Side-chain changes in a nanobody designed against zebrafish Wdr83

The starting design is a nanobody that sets its three binding loops, CDR1 to CDR3, against surface loops of zebrafish WD repeat domain-containing protein 83 (Wdr83).

Target: MAFPQPRPQAPQLPQHLWRTVDCQQGAVRAVRFNADGNYLLTCGSDKSLKLWSVSRGTLLKTYSGHGYEVLDADGSYDNSQLCSCSSDKTVILWDVASGQVTRKLRGHAGKVNCVQFNEEATVMLSGSIDGTVRCWDTRSRRMEPIQILDESQDGISSLKVSEHELLTGSVDGRVRRYDLRMGQLQVDYIGSPITCVCFSRDGQCTLSSSLDSTVRLLDKSTGEMLGEYSGHVNKGYKLDCCLTDKDTHVLSCSEDGHVYYWDLVEGSLTLKLPVGKAVVQSLSFHPTEPRLLTSMEGRVQVWGAEPEDAAENES

Starting nanobody: QVQLVETGGGLVQPGGSLRLSCTASGFTFSEYWMNWVRQAPGKGLEWLSGISYSGGSTSYADSVKGRFTISRDNAKNTLYLQMNSLQPDDTAVYFCARSEYYGDSHLGYFDYWGQGTQVTVSS

Folding the sequences together gives this model.
């Protein structure tokens, strides 16, 4: 043998603790990377939204204006705006630099579980336990939604926007995908209340988590189930799931204090990451790097694929 | 103050039916998942059924599936349990319970309970 063949490298998975942030926000209900992955947002049960530097772990700004717990947030692609939603039934649009409330949007009849900008940040989408998704124009002074989607038979737990598509998960056990350009709707029946939905990075699949402690991967075009991932505990909380930066693994939060990693294709458990002794409420995966955010109680942790000392030495 | 009051219990013959009601006050009923739980004499608590905010999702323990039906009327702040084909081992105190989060079978998720209503199935 003239030369050994190069061995394929195992996928790089974030399993090394880089940073712990005590947010001082009560329970952190959601943690989110911004679009470029350099900042993170924390949604506090103390009614605050906070923006942090990922690399330094330092607080950059606090956004106050919600009347109850902040349940979700998103940053615009250009880092100029934030949106947030709350148990106070409102959606707020914030100016990042000034910290001022640009708009406080009312109309939902129940707590608002999820919010996201579209890619151009011309629209915010919000989902509520009132069973509606509402679309809000970010550039208009109008306080009314430009569209209300009321197909769901119970509360909305999660939504995600990709290009012209909207993916929603409902307590009615259904995942719905709207083609906003063509006005079409595809419904996939899971059969258990949905807690989180997302698209695969390649856009060909959808992922959903539900209260039967199961994460499911579906073919977007046909609705066929391609994978099913279990062993974690998701029975009483709105827990997050996601895919890795390269679509190699499926992740889920768990009520047992771990983040679970499954091989996407084989469906086998790859890693059971110990975060702590309480419910892991939220997670967010970096857009392009093997880096993970987790929230547990009032604490956010940043995880990397290598020990932080090795990463710093490469600068 | 949160209150849950169960009614509709009583004595019924085997094979009979009863409809239990639970009237809620002191909170926004439609914002919570609601549940039925029972306790037979000398036994532990048994979760029976749960229903989501507006009824889009329901769940049942195997012991009552097909015989019991949970429903709610959010305009009346009332939770219901229709119980059919009752047998002597259905004899118990029946409670309604509120949960703040998703979930269907874990009693630790329930933050407020009613005082219960007695159901007795005997000839």
């Amino acid at each position: 043998m003239a030369f050994p063949q190069p061995r394929p490298q195992a996928p790089q998975l974030p399993q090394h603790l880089w940073r712990t942030v005590d947010c001082q926000q009560g329970a952190v209900r959601a943690v989110r990377f911004n679009a470029d992955g350099n900042y993170l947002l924390t949604c506090g049960s103390d009614k605050s939204l906070k923006l942090w530097s990922v690399s330094r772990g330092t607080l950059l700004k606090t956004y106050s204006g919600h009347g109850y717990e902040v349940l979700d947030a998103d940053g615009s692609y250009d880092n100029s705006q934030l949106c947030s939603c709350s148990s106070d039934k409102t959606v707020i649009l914030w100016d990042v630099a000034s910290g001022q409330v640009t708009r406080k949007l009312r109309g939902h009849a129940g707590k608002v579980n999820c919010v996201q900008f579209n890619e151009e940040a011309t629209v915010m989408l919000s989902g509520s336990i009132d069973g509606t998704v509402r679309c809000w124009d970010t550039r208009s002074r109008r306080m009314e939604p430009i569209q209300i989607l009321d197909e769901s038979q119970d509360g909305i737990s999660s939504l995600k926007v990709s290009e012209h598509e909207l993916l929603t998960g409902s307590v009615d056990g259904r995942v719905r995908r709207y083609d906003l350009r063509m006005g079409q709707l595809q419904v996939d029946y899971i059969g258990s209340p949905i807690t989180c939905v997302c698209f695969s990075r390649d856009g060909q699949c959808t992922l959903s988590s539900s209260l039967d402690s199961t994460v499911r991967l579906l073919d977007k075009s046909t609705g066929e189930m391609l994978g099913e991932y279990s062993g974690h505990v998701n029975k009483g909380y709105k827990l997050d799931c996601c895919l890795t930066d390269k679509d190699t693994h499926v992740l889920s939060c768990s009520e047992d204090g771990h983040v679970y990693y499954w091989d996407l294709v084989e469906g086998s458990l790859t890693l059971k990451l110990p975060v702590g002794k309480a419910v892991v409420q939220s997670l967010s995966f970096h857009p392009t790097e093997p880096r993970l955010l987790t929230s547990m109680e009032g604490r956010v942790q940043v995880w990397g694929a290598e020990p932080e000392d090795a990463a710093e030495n490469e600068s | 103050q949160v209150q849950l009051v169960e009614t509709g219990g009583g004595l019924v013959q085997p094979g009979g039916s009863l409809r239990l009601s639970c009237t809620a006050s002191g909170f926004t009923f439609s914002e919570y998942w609601m549940n039925w739980v029972r306790q037979a004499p000398g036994k532990g608590l048994e979760w029976l059924s749960g229903i989501s905010y507006s009824g889009g999702s329901t769940s049942y323990a195997d012991s009552v599936k097909g015989r019991f039906t949970i429903s709610r009327d959010n305009a009346k702040n009332t939770l219901y349990l229709q119980m059919n084909s009752l047998q002597p081992d259905d004899t118990a105190v029946y409670f309604c319970a509120r949960s703040e989060y998703y979930g269907d079978s874990h009693l630790g998720y329930f933050d407020y309970w009613g005082q219960g209503t007695q159901v007795t199935v005997s000839s």

Numbering is sequential along each chain and follows no antibody scheme. In CDR1, Glu31 forms a salt bridge with target Lys89. CDR2 gathers hydrogen bonds around target Asp154, while its Tyr53 lies against target Ile129 and Val171. CDR3 covers the target stretch from Lys235 to Lys238. All structures and outcomes here are computed, not measured. Each variant is compared with the reference, the best design so far.

What do Y101M and G103V do in CDR3?

Prediction: Together they are expected to be neutral. Met101 trades the tyrosine's contact with target Tyr237 for Leu211, Gly236 and Lys238, and Val103 adds packing and a backbone hydrogen bond to target Lys235. Losses elsewhere, including Glu31's salt bridge, may offset these gains.

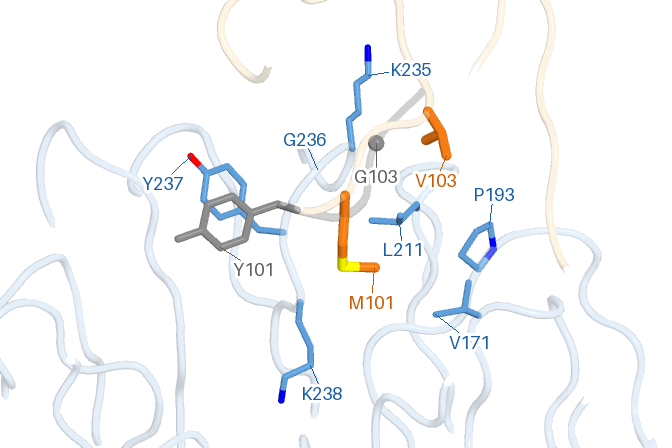
Y101M and G103V near target Leu211 and Lys235 to Lys238, with old side chains gray, new ones orange and target residues blue. Throughout, dashed lines are the polar contacts of just the one model drawn; only those that persist from model to model count as bonds in the text.

How do E31T, E100D and Y101W fare?

Prediction: Predicted affinity falls. Thr31 gives up the salt bridge to target Lys89, while Asp100 forms one with target Lys111 and Trp101 spreads over target Ser157, Tyr237 and Lys238. These contacts do not readily explain the decline.

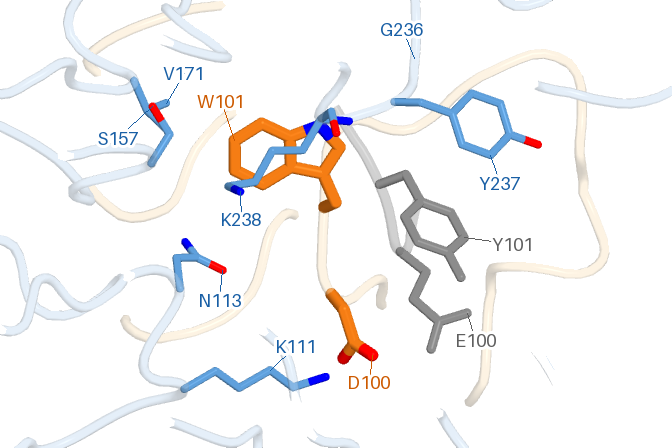
Y101W and E100D with target Lys111, Ser157 and Tyr237.

What if E31T comes with G56S and S105L?

Prediction: The combination is predicted to be deleterious. Ser56 hydrogen-bonds to target Asp154, but neighbouring Gly55 loses its backbone bond to that residue. The bridge to target Lys89 also goes, and Leu105 only grazes the surface, perhaps too little to compensate.

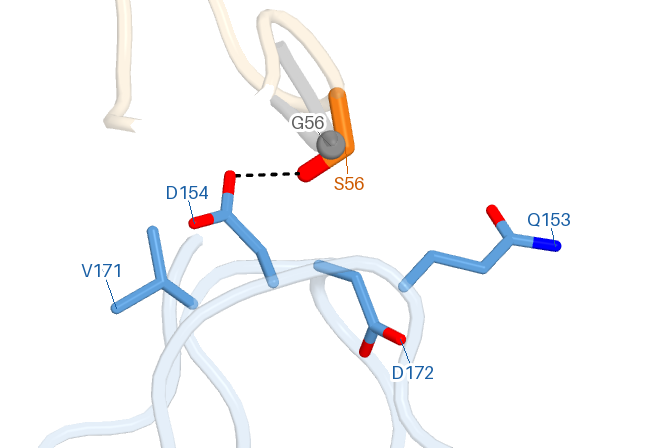
G56S beside target Asp154 and Asp172.

What follows from S57Y, G103W and D104E?

Prediction: Predicted binding is slightly improved, and this variant becomes the reference. Tyr57 keeps the serine's contact with target Val171 and extends to Pro193. Trp103 rests on target Gly236 and Tyr237, where glycine had no lasting contact, while Glu104 stays clear. The added rings plausibly bury more surface, although Ser54 loses hydrogen bonds.

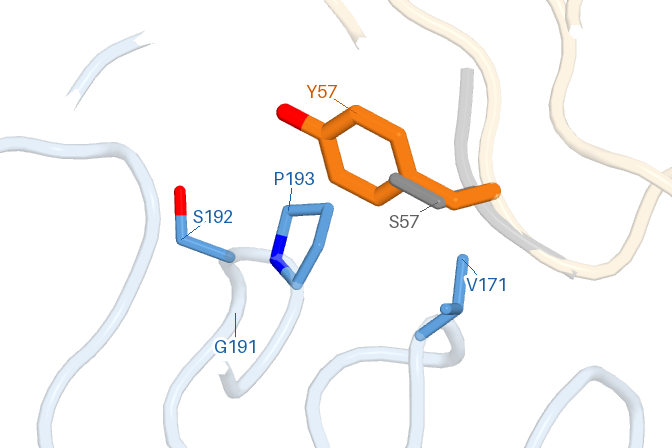
S57Y near target Val171 and Pro193.

What happens with W33A, Y53S, G56S and E104D?

Prediction: Predicted affinity falls sharply, and the nanobody can no longer be placed reliably. In the reference, Trp33 covers target Val171 and Pro193, and Tyr53 covers target Ile129 and Val171. Removing both rings may strip away too much nonpolar packing, but no single change can be blamed.

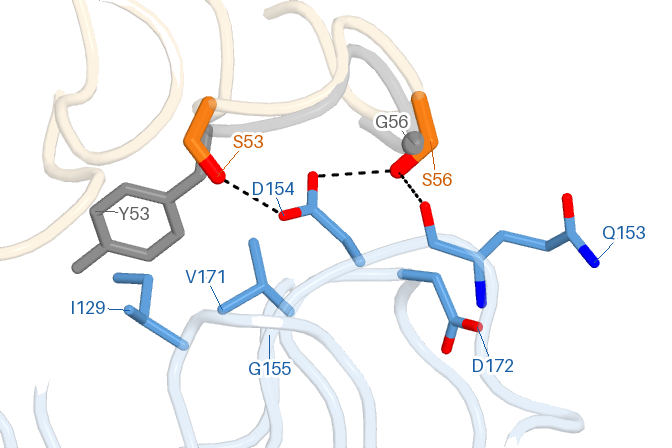
Y53S and G56S with target Ile129, Asp154 and Val171.

And E31T, Y53S, S54G, S105L and L107Y together?

Prediction: Modelled binding is probably reduced. The nanobody shifts, bringing Thr31 onto target Ala109, Gly110 and Asp130, while Ser53 replaces ring packing with a hydrogen bond to target Asp154. Leu105 and Tyr107 merely brush the target, and packing on its Pro193 and Gly236 thins, which may outweigh the new bonds.

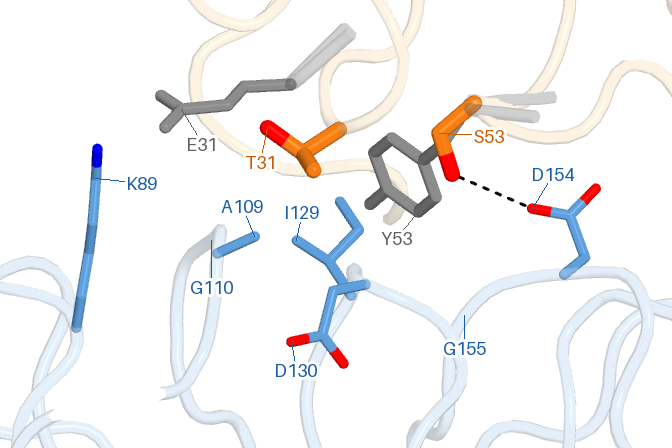
E31T and Y53S with target Lys89, Ala109, Asp130 and Asp154.

What is the effect of G56S with Y102E?

Prediction: Predicted binding is essentially unchanged. Ser56 adds a side-chain hydrogen bond to target Asp154, and Glu102 bonds to target Tyr237 where the old ring made only glancing contacts. Trp33, however, lifts off target Val171 and Pro193, possibly cancelling the gain.

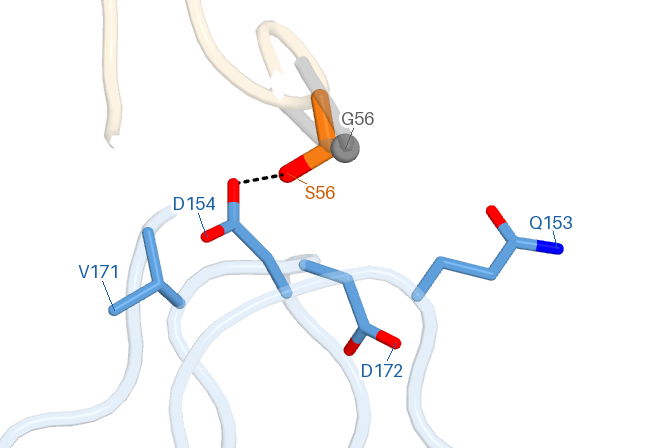
G56S with target Gln153, Asp154 and Asp172.

What does S52Y do alone?

Prediction: It is expected to reduce affinity greatly, and no dependable binding arrangement emerges. Ser52 hydrogen-bonds to target Asp154 in the reference. Tyrosine carries its hydroxyl much farther from the backbone, so it probably both breaks that bond and crowds CDR2.

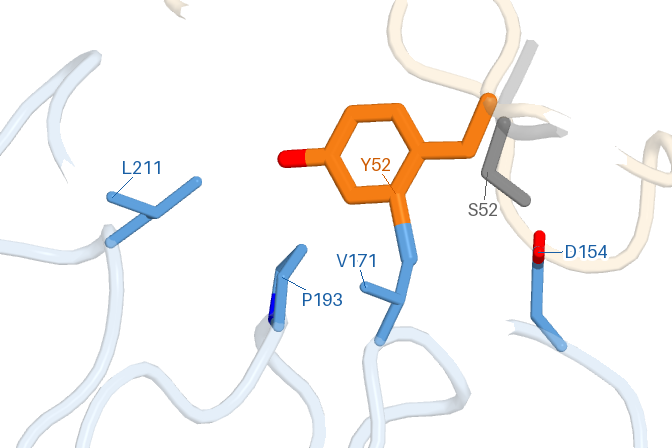
S52Y near target Asp154, Val171 and Pro193.

How does the design respond to E31T, Y53S, S54G and G56T?

Prediction: Predicted affinity rises, and all four changes enter the reference. The nanobody shifts, with Thr31 leaving target Lys89 for Ala109, Gly110 and Asp130. Ser53 and Thr56 add hydroxyl bonds to target Asp154, whose carboxylate is a good acceptor, while Gly54 keeps its backbone bond. Thr56 also fits against target Gln153 and Asp172. The first three changes appeared earlier with S105L and L107Y, so the difference lies in adding Thr56, omitting that pair, or both.

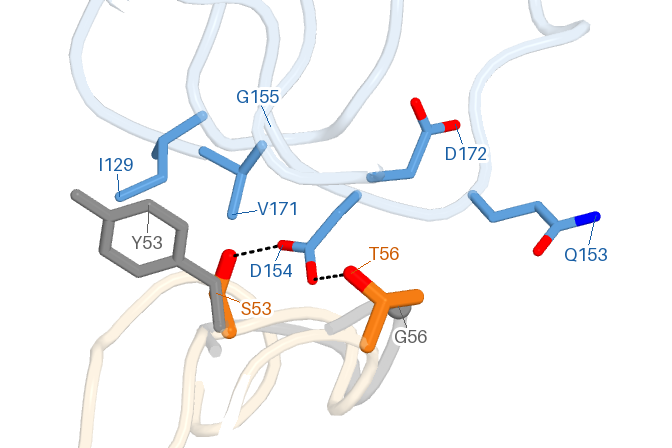
G56T and Y53S among target Ile129, Gln153, Asp154 and Asp172.

What comes of S30R, Y102E, S105M and H106F?

Prediction: The set is predicted to be neutral. Position 102 moves from target Val171 and Lys238 to a salt bridge with Lys111, and Met105 newly meets target Leu211, Gly236 and Tyr237. Arg30 and Phe106 make little or no contact. Tyr101 loses its hydrogen bond to target Glu69, which may help explain the tie.

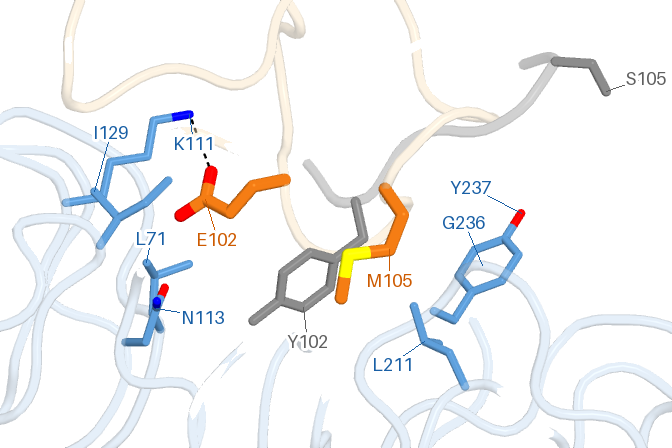
Y102E and S105M near target Lys111, Leu211 and Tyr237, with the old binder overlaid on the new pose.

How about G50A and T56S?

Prediction: Predicted affinity holds steady. Ala50, like the glycine before it, stays off the target. Ser56 keeps threonine's hydrogen bonds to target Asp154 while losing contact with Gln153, suggesting that here the hydroxyl matters more than the methyl group.

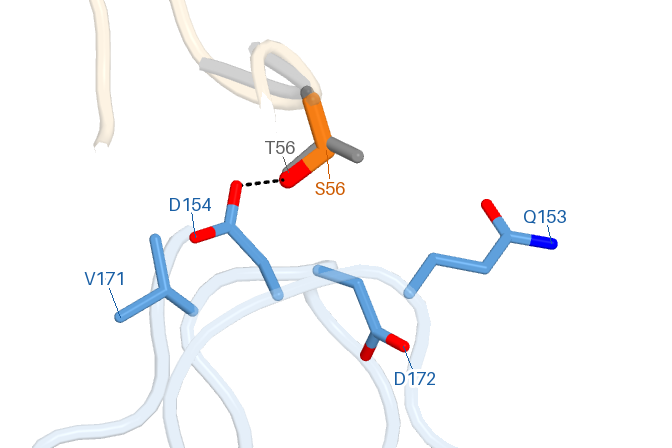
T56S beside target Gln153, Asp154 and Asp172.

What does Y101E do by itself?

Prediction: It is predicted to be neutral. Tyr101 hydrogen-bonds to target Arg29 and Glu69, whereas Glu101 pairs with the positive charge of target Lys111. One polar arrangement seems to substitute for the other.

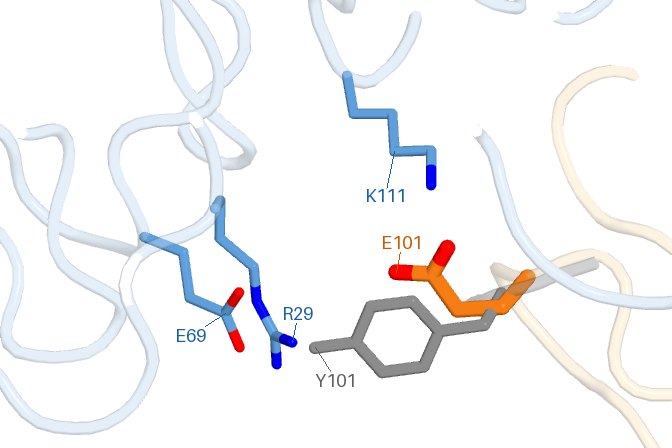
Y101E with target Arg29, Glu69 and Lys111.

What if CDR3 takes E104Y and H106F?

Prediction: Computed binding stays about level. Tyr104 adds a backbone bond to target Gly236 and contact with Tyr237, but Phe106 finds no partner. Glu100 now sits near the like-charged target Glu69, which also loses its bond to the binder's Tyr101, and these may be offsetting costs.

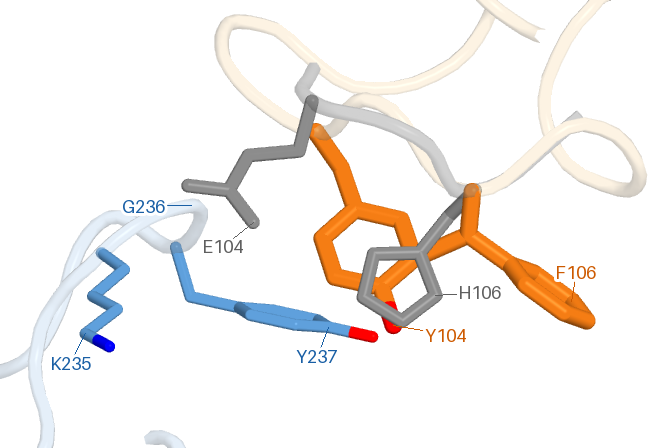
E104Y and H106F with target Lys235, Gly236 and Tyr237.

How do Y101D, S105M, H106F and L107S compare with the reference?

Prediction: Little change in affinity is expected. Asp101 leaves target Arg29 and Glu69 for a salt bridge with Lys111, and Phe106 settles against the vacated pair. Met105 gains a backbone bond to target Gly236, while Ser107 hardly reaches the surface. The contacts do not show why these additions bring no net gain.

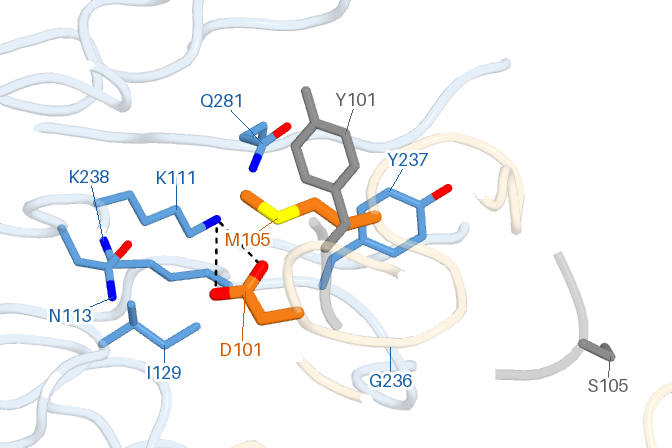
Y101D and S105M near target Lys111, Ile129, Gly236 and Tyr237.

What results from S30R, Y102E and H106Y?

Prediction: They are expected to enhance affinity, and this variant becomes the reference. Glu102 exchanges the tyrosine's packing on target Val171 and Lys238 for a salt bridge with Lys111 and contact with Ile129, and Trp103 gains target Thr195. Arg30 only skims the target and Tyr106 makes no lasting contact. The charge pair probably helps, yet it also formed in the neutral variant with S30R, Y102E, S105M and H106F. This time Tyr101 keeps its bond to target Glu69, which may account for the difference.

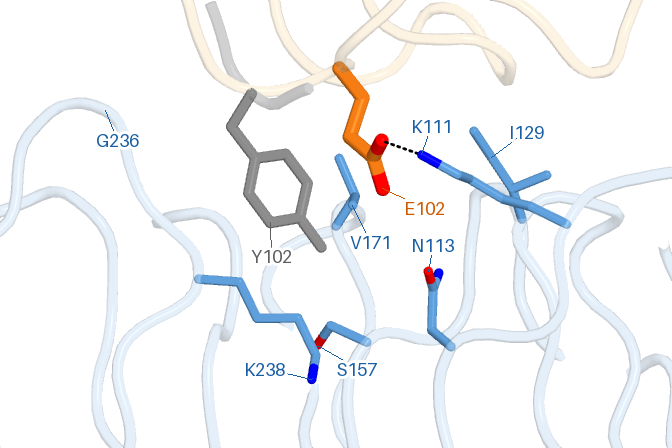
Y102E with target Lys111, Ile129, Val171 and Lys238.

This last reference is the best design overall, with a confidently modelled interface and predicted binding far better than at the start. It carries S30R, E31T, Y53S, S54G, G56T, S57Y, Y102E, G103W, D104E and H106Y.

Final nanobody: QVQLVETGGGLVQPGGSLRLSCTASGFTFRTYWMNWVRQAPGKGLEWLSGISSGGTYTSYADSVKGRFTISRDNAKNTLYLQMNSLQPDDTAVYFCARSEYEWESYLGYFDYWGQGTQVTVSS

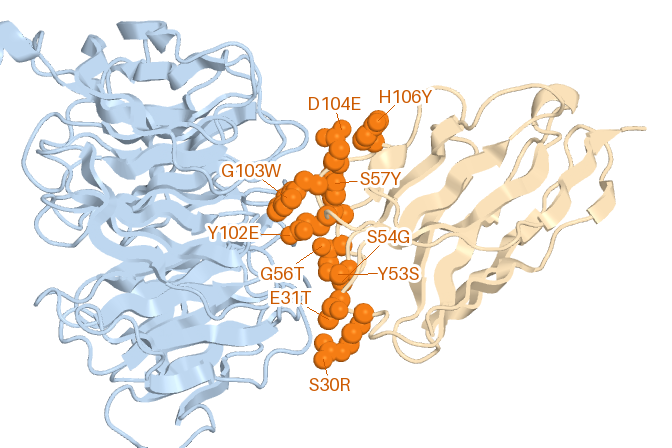
The final complex, with the target pale blue, the binder pale orange and side chains that differ from the start as orange spheres.

The predictions favor a binder that surrounds target Asp154 with small hydrogen-bond donors: serines at 52 and 53, the backbones of Gly54 and Gly55, and threonine or serine at 56. They favor aromatic side chains at binder positions 33, 57 and 103, over the patch formed by target Val171, Pro193, Leu211 and Tyr237. They also favor Glu102 opposite target Lys111, with Tyr101 still bonded to target Glu69, and Thr31 against target Ala109 and Gly110. Most of these preferences emerge in combinations and may depend on their neighbours.

The predictions argue against a bulky residue at binder position 52 and against removing the rings at 33 and 53 together. Leucine at 105 appears only in variants that do worse or probably worse, and extra contacts from positions 104 to 107 bring no clear gain in predicted affinity.